A binder for this site on the N-terminal methionine N(alpha)-acetyltransferase NatC faces a mixed chemical problem. The surface is rich in tyrosines, whose rings offer nonpolar packing while their hydroxyls seek hydrogen bonds, and charged side chains lie among them. Covering it means displacing water without leaving polar groups unpaired.

The target sequence is: MSNSAEAKVDPISYVSYESEVQLPAIVSLIENDLSEPYSIYTYRYFIHNWPKLCFLAMDKDTCVGVIICKLDPHKDRMRGYIAMLAVAKDYRKRSIGTRLVEEAVLAMKHQNADEIVLETEYTNQGAMSLYQRLGFIKDKRLYRYYLNGIDAFRLKLFCNTMVS

The starting binder, a nanobody (VHH), is: EVQLVESGGGLVQPGGSLRLSCAASGFTFGDFGMSWVRQAPGKGLEWIGRINTGGSTSYNPSLESLVTISRDNSKNTLYLQMNSLRAEDTATYYCARDYGGGEHDGGGIPAYWGQGTTVTVSS

The two are predicted to dock like this:
């Protein structure tokens, strides 16, 4: 079914991960954007330890987007980490990525995250725009972070109001 | 082909020590951060720690006093030293090559995993 044929927007629902039945769709979405596939252990590491920080965007029974996060101690703070974010190509430009990040940020804040970080290619203007509109700031530039030698920006969101 | 082969597991008594090794091949070992992760029977995967390309480490705070991660880039080998072992340290121990490398101190995703080596701590 094409969304362009309906004249009205079908509701996209945002749900947290519930079971291994969902994993093949999650893997498929993320691997479309990877230069090199992850081990299944990588997905299970995140999803089984932080299932309530994994959200799926659903168009009826079809998973069209996913975000995978973790939350654990970093030095003397609780740090959220957005490990993976993917939206199906036919569903882009509908703010699904933004909604997935909002759901994840809210969930991590409710679990007392002090900050949330992620890495993205320094040239990825779309990701930069999405995260900056949500209050993430550039924290540092990571030299040759990716396998292809591309630098990353680490972006950071402070979850508590900073005292100025 | 990326290969990670863990070794050095076995039976050890409580209070004992053990050094695990991870032999790496199929990639330029010195260009990647590396992680150790473990899974106790019936439990989830627990991250132990990571070492970046420059040798800086970060650890799971609950394990930091018990473990030391090191690497020898000339031998393409990652090490996990464990001391004062307890029954709850019984697990399969995996090494992983992180996605997103370089001399950075965090944020890696353990992307490629070995088959694991089993450590049993029992009297």
């Amino acid at each position: 079914m094409s969304n362009s044929a309906e004249a009205k927007v079908d509701p996209i629902s945002y749900v947290s991960y519930e079971s291994e039945v969902q994993l093949p769709a999650i893997v498929s979405l993320i691997e479309n954007d990877l230069s090199e596939p992850y081990s299944i252990y990588t997905y299970r590491y995140f999803i089984h330890n932080w299932p309530k920080l994994c959200f799926l965007a659903m168009d009826k029974d079809t998973c069209v987007g996913v975000i995978i996060c973790k939350l654990d101690p970093h030095k003397d703070r609780m740090r959220g980490y957005i490990a993976m974010l993917a939206v199906a190509k036919d569903y882009r430009k509908r703010s699904i990525g933004t909604r997935l990040v909002e759901e994840a940020v809210l969930a991590m804040k409710h679990q007392n995250a002090d900050e949330i970080v992620l890495e993205t290619e320094y040239t990825n203007q779309g990701a930069m725009s999405l995260y900056q509109r949500l209050g993430f700031i550039k924290d540092k530039r990571l030299y040759r972070y990716y396998l292809n030698g591309i630098d990353a920006f680490r972006l950071k969101l402070f979850c508590n109001t900073m005292v100025s | 082909e990326v290969q990670l082969v863990e070794s050095g597991g076995g039976l050890v008594q409580p209070g004992g020590s053990l050094r695990l090794s991870c032999a790496a091949s199929g990639f330029t070992f010195g260009d990647f951060g590396m992680s150790w992760v473990r899974q106790a029977p019936g439990k989830g995967l627990e991250w132990i720690g990571r070492i970046n390309t420059g040798g800086s480490t970060s650890y799971n705070p609950s394990l930091e006093s018990l473990v030391t991660i090191s690497r020898d880039n000339s031998k393409n080998t990652l090490y996990l030293q464990m001391n004062s072992l307890r029954a709850e340290d019984t697990a399969t121990y995996y090494c992983a090559r992180d996605y997103g490398g370089g001399e950075h101190d965090g944020g890696g995703i353990p992307a490629y995993w070995g088959q694991g080596t089993t450590v049993t701590v029992s009297s």

All structures and changes in binding described here are computed predictions, and none has been measured. Numbering is sequential along each chain and follows no antibody scheme. Each round makes a replacement in the reference, the best design so far, and compares the result with it.

Round 1 makes Ile109Leu in CDR3 of the starting binder, where the isoleucine rests against target Tyr38, Phe46, Tyr81 and Ala83. The variant is a far poorer predicted binder, with no reliable placement on the target. Leucine has the same size but branches farther from the backbone, which suggests that this aromatic pocket is selective for shape.

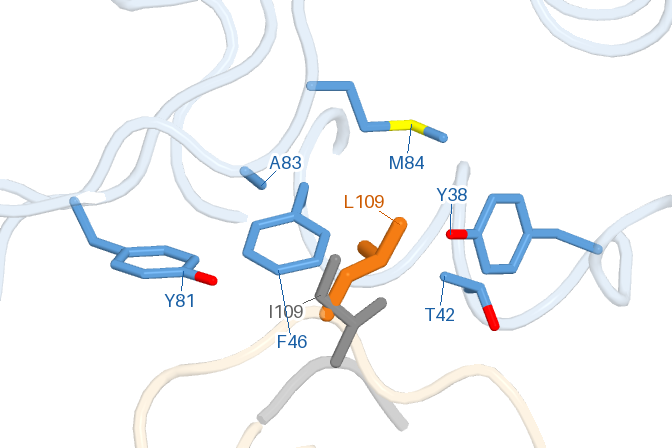
Ile109Leu is shown with the old side chain in gray, the new one in orange and target residues, including Tyr38, Phe46 and Tyr81, in blue. Each close-up shows one of several predicted models, with close polar atoms joined by dashes; the discussion ignores those that don't recur across predictions.

Round 2 tests Gly106Asn, at a CDR3 glycine that only grazes target Arg154. The replacement is expected to hurt greatly, and the bound arrangement becomes uncertain. A neutral amide may cost the loop room or flexibility without earning a compensating interaction.

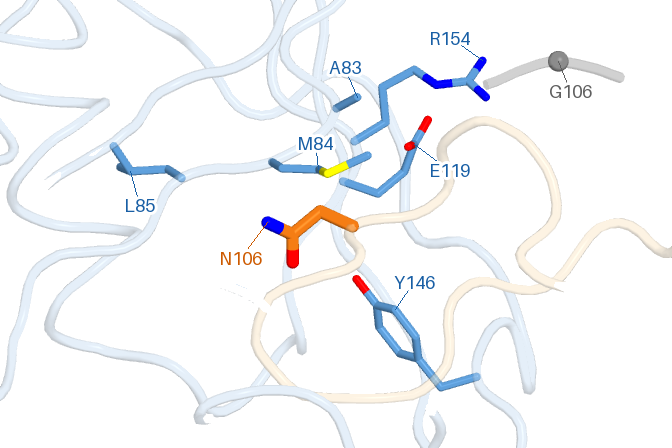
Gly106Asn is overlaid on the reference pose near target Glu119, Tyr146 and Arg154.

In round 3, Pro110Asp replaces a CDR3 proline that lies against target Tyr45 and hydrogen-bonds through its backbone to target Thr42. Predicted binding is much poorer, and no dependable complex emerges. Aspartate removes the ring's restraint on the backbone and brings charge to an aromatic surface, either of which could be responsible.

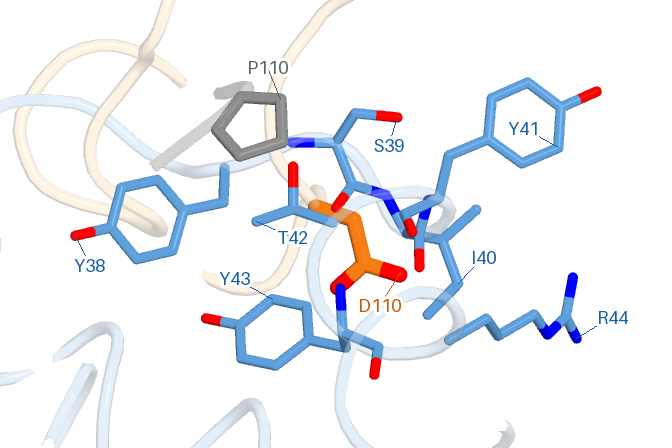
Pro110Asp is overlaid on the reference pose beside target Tyr38, Tyr41 and Thr42.

Round 4 moves to CDR2 with Ser58Asn, where the serine has no persistent contact with the target. This design is a better predicted binder and becomes the reference. The asparagine brushes target Pro73, His74 and Lys75. Its longer polar side chain may suit this edge of the site, although such light contacts do not fully explain the gain.

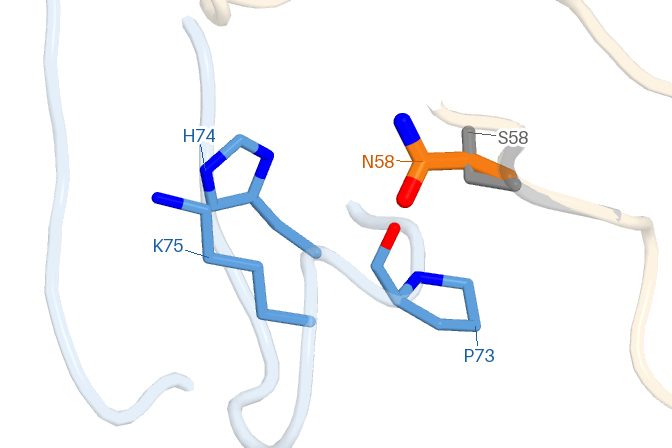
Ser58Asn is shown near target Pro73, His74 and Lys75, with the previous binder overlaid on the new pose.

Round 5 introduces Tyr99Trp in CDR3, where the tyrosine meets target Tyr38 and Tyr146. The result is a much poorer predicted binder. Tryptophan keeps both partners, but the nanobody shifts: binder Leu45 loses its backbone hydrogen bond to target His48, and binder Trp47 loses its backbone bond to target Asn49 and its packing with target Trp50. Accommodating the larger ring appears to cost contacts in the framework.

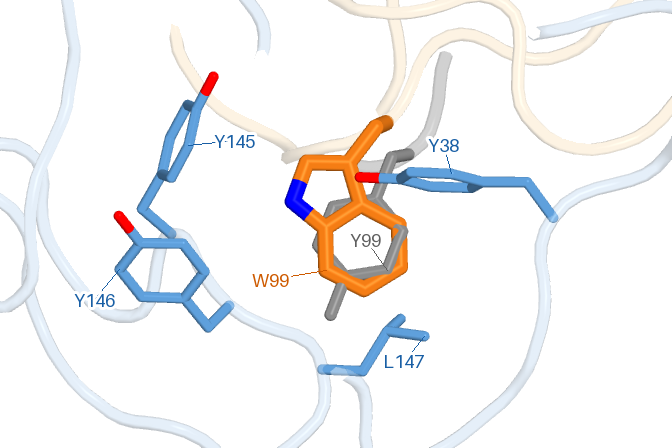
Tyr99Trp is shown with target Tyr38, Tyr145, Tyr146 and Leu147.

Round 6 tries Pro110Ile. In the current reference, this proline touches target Tyr45 and Phe46 and keeps its backbone bond to target Thr42. The change is expected to hurt severely, and the binder's position cannot be assigned with confidence. Since a nonpolar residue fares as badly as aspartate, the loss of proline's backbone geometry is a plausible common cause.

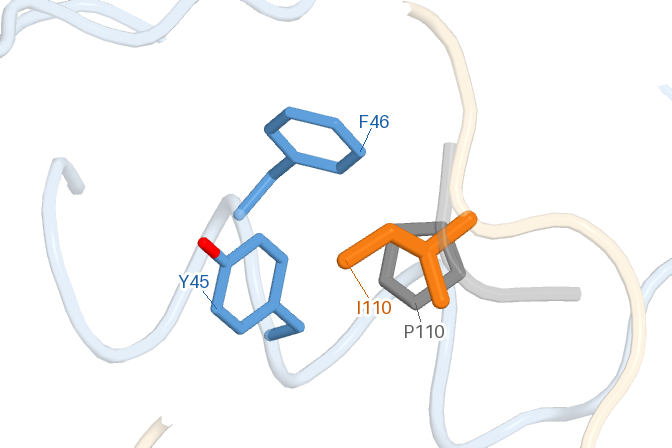
Pro110Ile is shown with target Tyr45 and Phe46.

Round 7 makes Gly106Glu, at the CDR3 glycine that now lightly touches target Arg79 and Arg154. The replacement is expected to help, and it joins Ser58Asn in the reference. Glutamate forms salt bridges with both arginines and a hydrogen bond with target His74. As the pose adjusts, binder Arg97 gains a salt bridge to target Glu36, binder His104 bonds to the backbone of target Tyr143, and the backbone of binder Gly108 bonds to target Tyr145. In exchange, binder Val37 leaves target Tyr45, and the backbone bonds from binder Leu45 and Trp47 to target His48 and Asn49 are lost. The contrast with asparagine suggests that negative charge, perhaps with longer reach, makes a side chain worthwhile beside this basic patch.

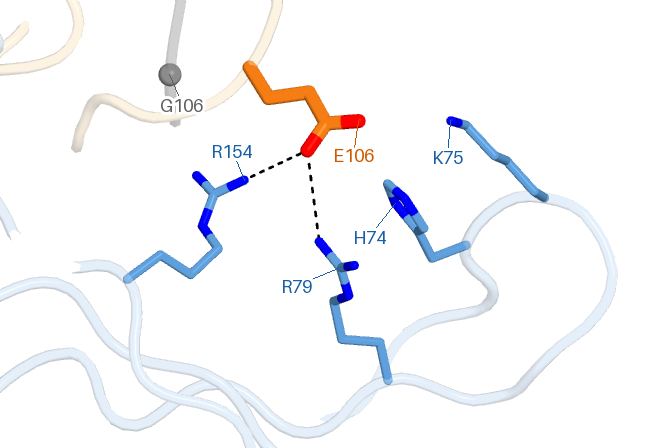
Gly106Glu is shown with target His74, Lys75, Arg79 and Arg154, with the previous binder overlaid on the new pose.

Round 8 applies Ile109Leu to the updated reference, whose isoleucine sits against target Phe46, Tyr81 and Ala83. Once more the variant is a far poorer predicted binder and lacks a well-defined pose. The apparent preference for isoleucine's shape thus survives the rearrangement of the interface.

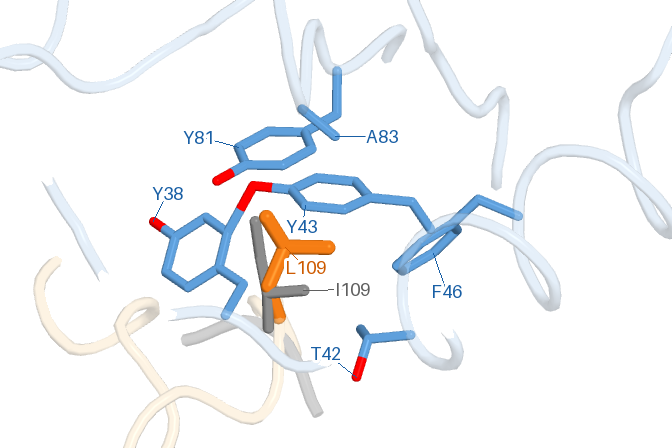
Ile109Leu is shown among target Tyr38, Phe46, Tyr81 and Ala83.

In round 9, Tyr99Lys replaces the CDR3 ring that contacts target Tyr38 and Tyr146. This is a poorer predicted binder. Lysine hydrogen-bonds to target Tyr38 and lies along it and target Tyr145 and Tyr146, while binder Pro110 regains contact with target Tyr45. However, the hydrogen bonds that binder His104, Glu106 and Gly108 acquire in round 7 disappear. As with tryptophan, the cost seems to fall elsewhere in the interface, so added local contacts can mislead.

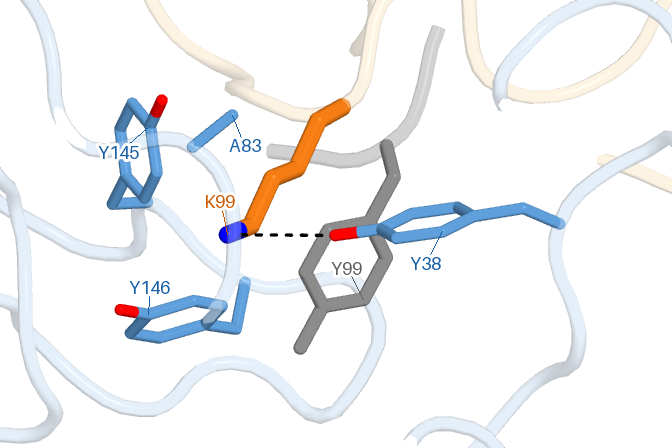
Tyr99Lys is shown with target Tyr38, Ala83, Tyr145 and Tyr146.

Round 10 tests Gly108Leu, at the CDR3 glycine whose backbone bonds to target Tyr145. It is expected to hurt greatly, and no trustworthy binding mode remains. The loop may lack room for a bulky side chain here, or may need backbone angles that favor glycine.

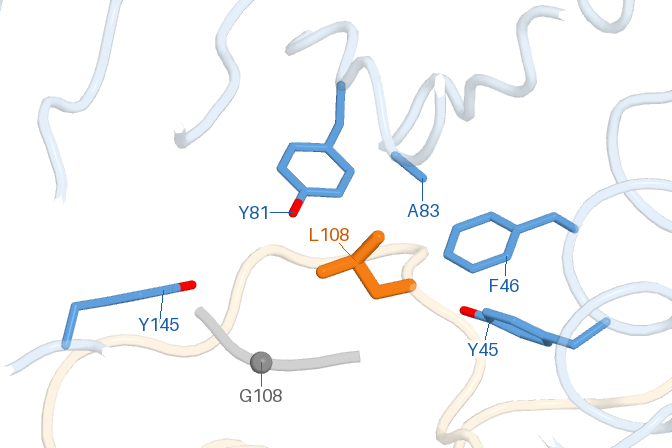
Gly108Leu is overlaid on the reference pose near target Phe46, Tyr81 and Tyr145.

Round 11 makes Pro110His, where the proline's steady contact is now its backbone bond to target Thr42. A much poorer predicted binder results. Histidine leans on target Tyr38 and Thr42, but the hydrogen bond is absent and the nanobody sits differently. Taken with aspartate and isoleucine, this points to a role for proline in shaping the loop.

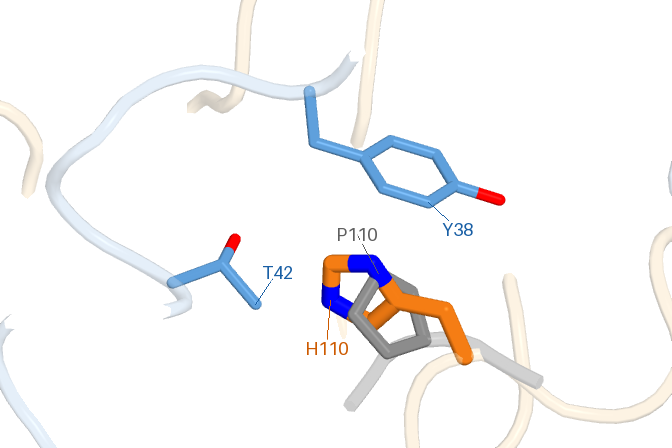
Pro110His is shown with target Tyr38 and Thr42, with the reference binder overlaid on the new pose.

Round 12 introduces Arg97Asn, at the CDR3 arginine paired with target Glu36. Predicted binding is far poorer. Asparagine touches target Leu147 instead, and the salt bridge is gone. A short neutral amide probably cannot stand in for arginine's charge and reach.

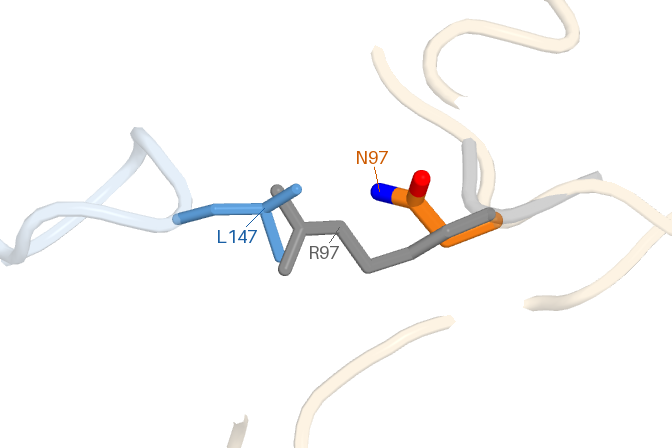
Arg97Asn is shown with target Leu147, with the reference binder overlaid on the new pose.

In round 13, Gly100Leu replaces a CDR3 glycine that skims target Tyr145 and Tyr146. The change is expected to hurt badly. Leucine lies against target Arg144, Tyr145 and Tyr146, and binder Tyr99, Ile109 and Pro110 gain packing as well. Yet binder Arg97 loses its salt bridge, and binder Gly101 and His104 lose their bonds to the backbone of target Tyr145 and Tyr143. The added bulk seems to displace polar interactions that are worth more than the new packing.

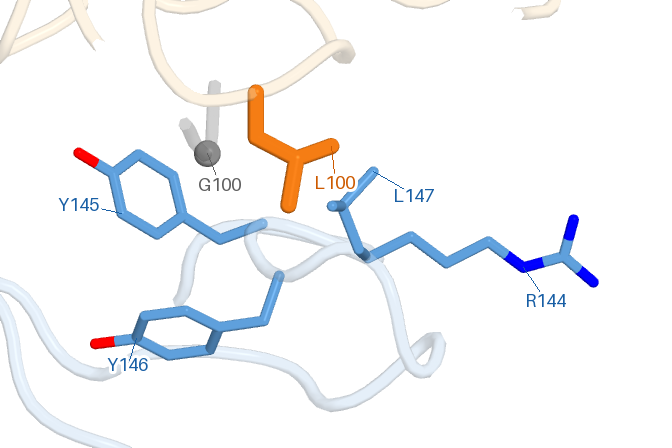
Gly100Leu is shown with target Arg144, Tyr145, Tyr146 and Leu147.

Round 14 tries His104Ile. This CDR3 histidine rests on target Leu142 and Tyr145 and hydrogen-bonds to the backbone of target Tyr143. The variant is a much poorer predicted binder whose placement is unresolved. Isoleucine offers neither a flat ring nor a side-chain hydrogen bond, and either loss may matter.

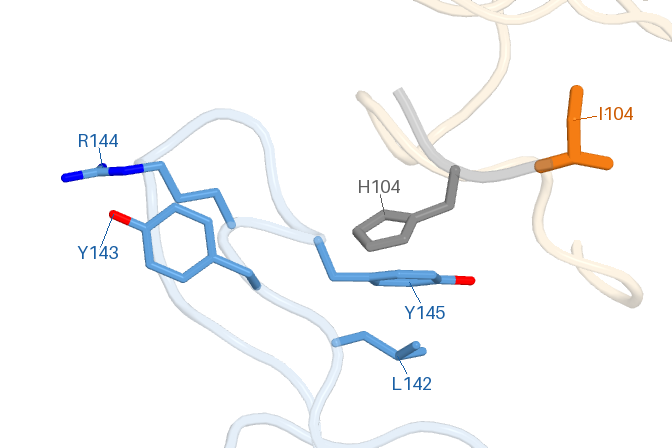
His104Ile is overlaid on the reference pose beside target Leu142, Tyr143 and Tyr145.

Round 15 makes Ala111Ser in CDR3, where the alanine touches target Tyr38 and uses its backbone to bond with target Thr42 and the backbone of target Ser39. Predicted binding is essentially unchanged, and the reference keeps alanine. Serine preserves all these contacts, probably because it is small and the hydrogen bonds belong to the main chain.

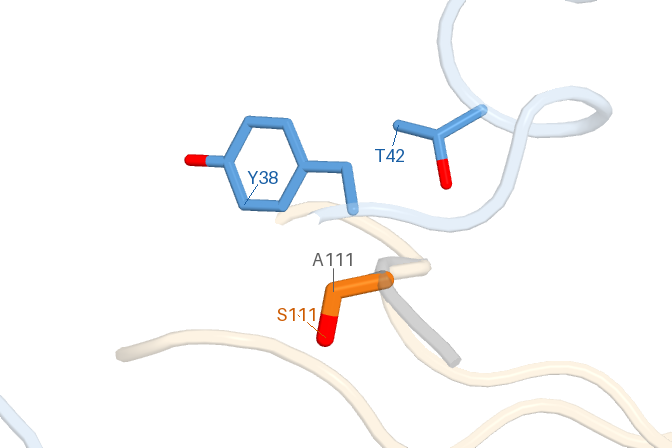
Ala111Ser is shown with target Tyr38 and Thr42.

Round 16 tests His104Phe, at the histidine that contacts target Leu142, Tyr145 and the Tyr143 backbone. This replacement is expected to hurt greatly, leaving no convincing bound arrangement. A flat ring alone appears insufficient. Phenylalanine and isoleucine both lack histidine's ring nitrogens, suggesting that its polarity matters along with its fit.

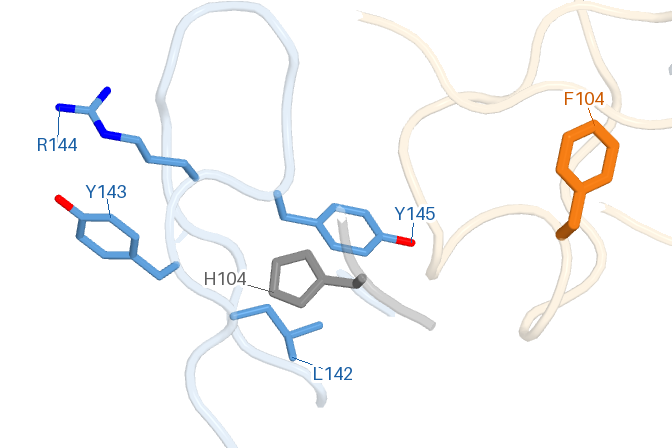
His104Phe is overlaid on the reference pose beside target Leu142, Tyr143 and Tyr145.

The best design overall is the reference from round 7, which carries Ser58Asn and Gly106Glu. It is a far better predicted binder than the starting nanobody, and its interface is modelled with confidence.

Its sequence is: EVQLVESGGGLVQPGGSLRLSCAASGFTFGDFGMSWVRQAPGKGLEWIGRINTGGSTNYNPSLESLVTISRDNSKNTLYLQMNSLRAEDTATYYCARDYGGGEHDEGGIPAYWGQGTTVTVSS

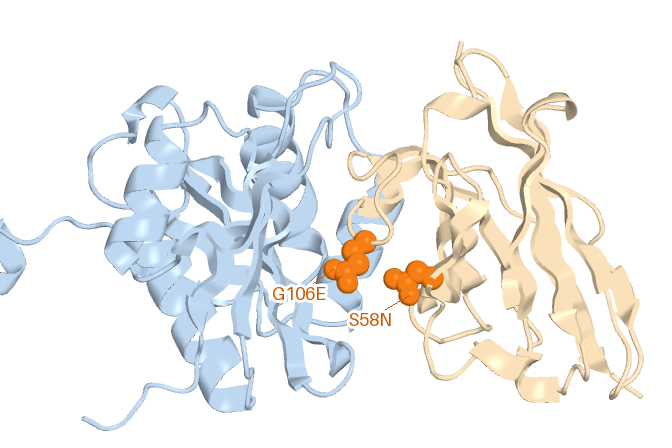
The final complex is shown with the target in pale blue, the binder in pale orange and the side chains of Ser58Asn and Gly106Glu as orange spheres.

The predictions favor a binder whose CDR3 matches this target in both charge and shape. They favor an acidic side chain at binder position 106, facing target Arg79 and Arg154, and arginine at 97, facing target Glu36. The aromatic surface is best served by binder Ile109 against target Phe46, Tyr81 and Ala83, by binder Tyr99 against target Tyr38 and Tyr146, and by the polar ring of binder His104 beside target Leu142 and Tyr145. Glycines at binder positions 100 and 108 and proline at 110 appear to preserve the loop's fit, including the backbone hydrogen bonds of residues 101, 108, 110 and 111, while position 111 accepts either alanine or serine. Asparagine is favored over serine at binder position 58, although it has no firm contact in the final complex. Binder Phe32 in CDR1 meets target Leu147, and framework Leu45, Trp47, Tyr94 and Trp113 cover the target helix around Tyr41 and Tyr45, but none of these is varied here. The predictions argue against a neutral amide at binder position 97 or 106, bulk at 100 or 108, a purely nonpolar residue at 104 and the loss of proline at 110, and even against seemingly conservative replacements at 99 and 109.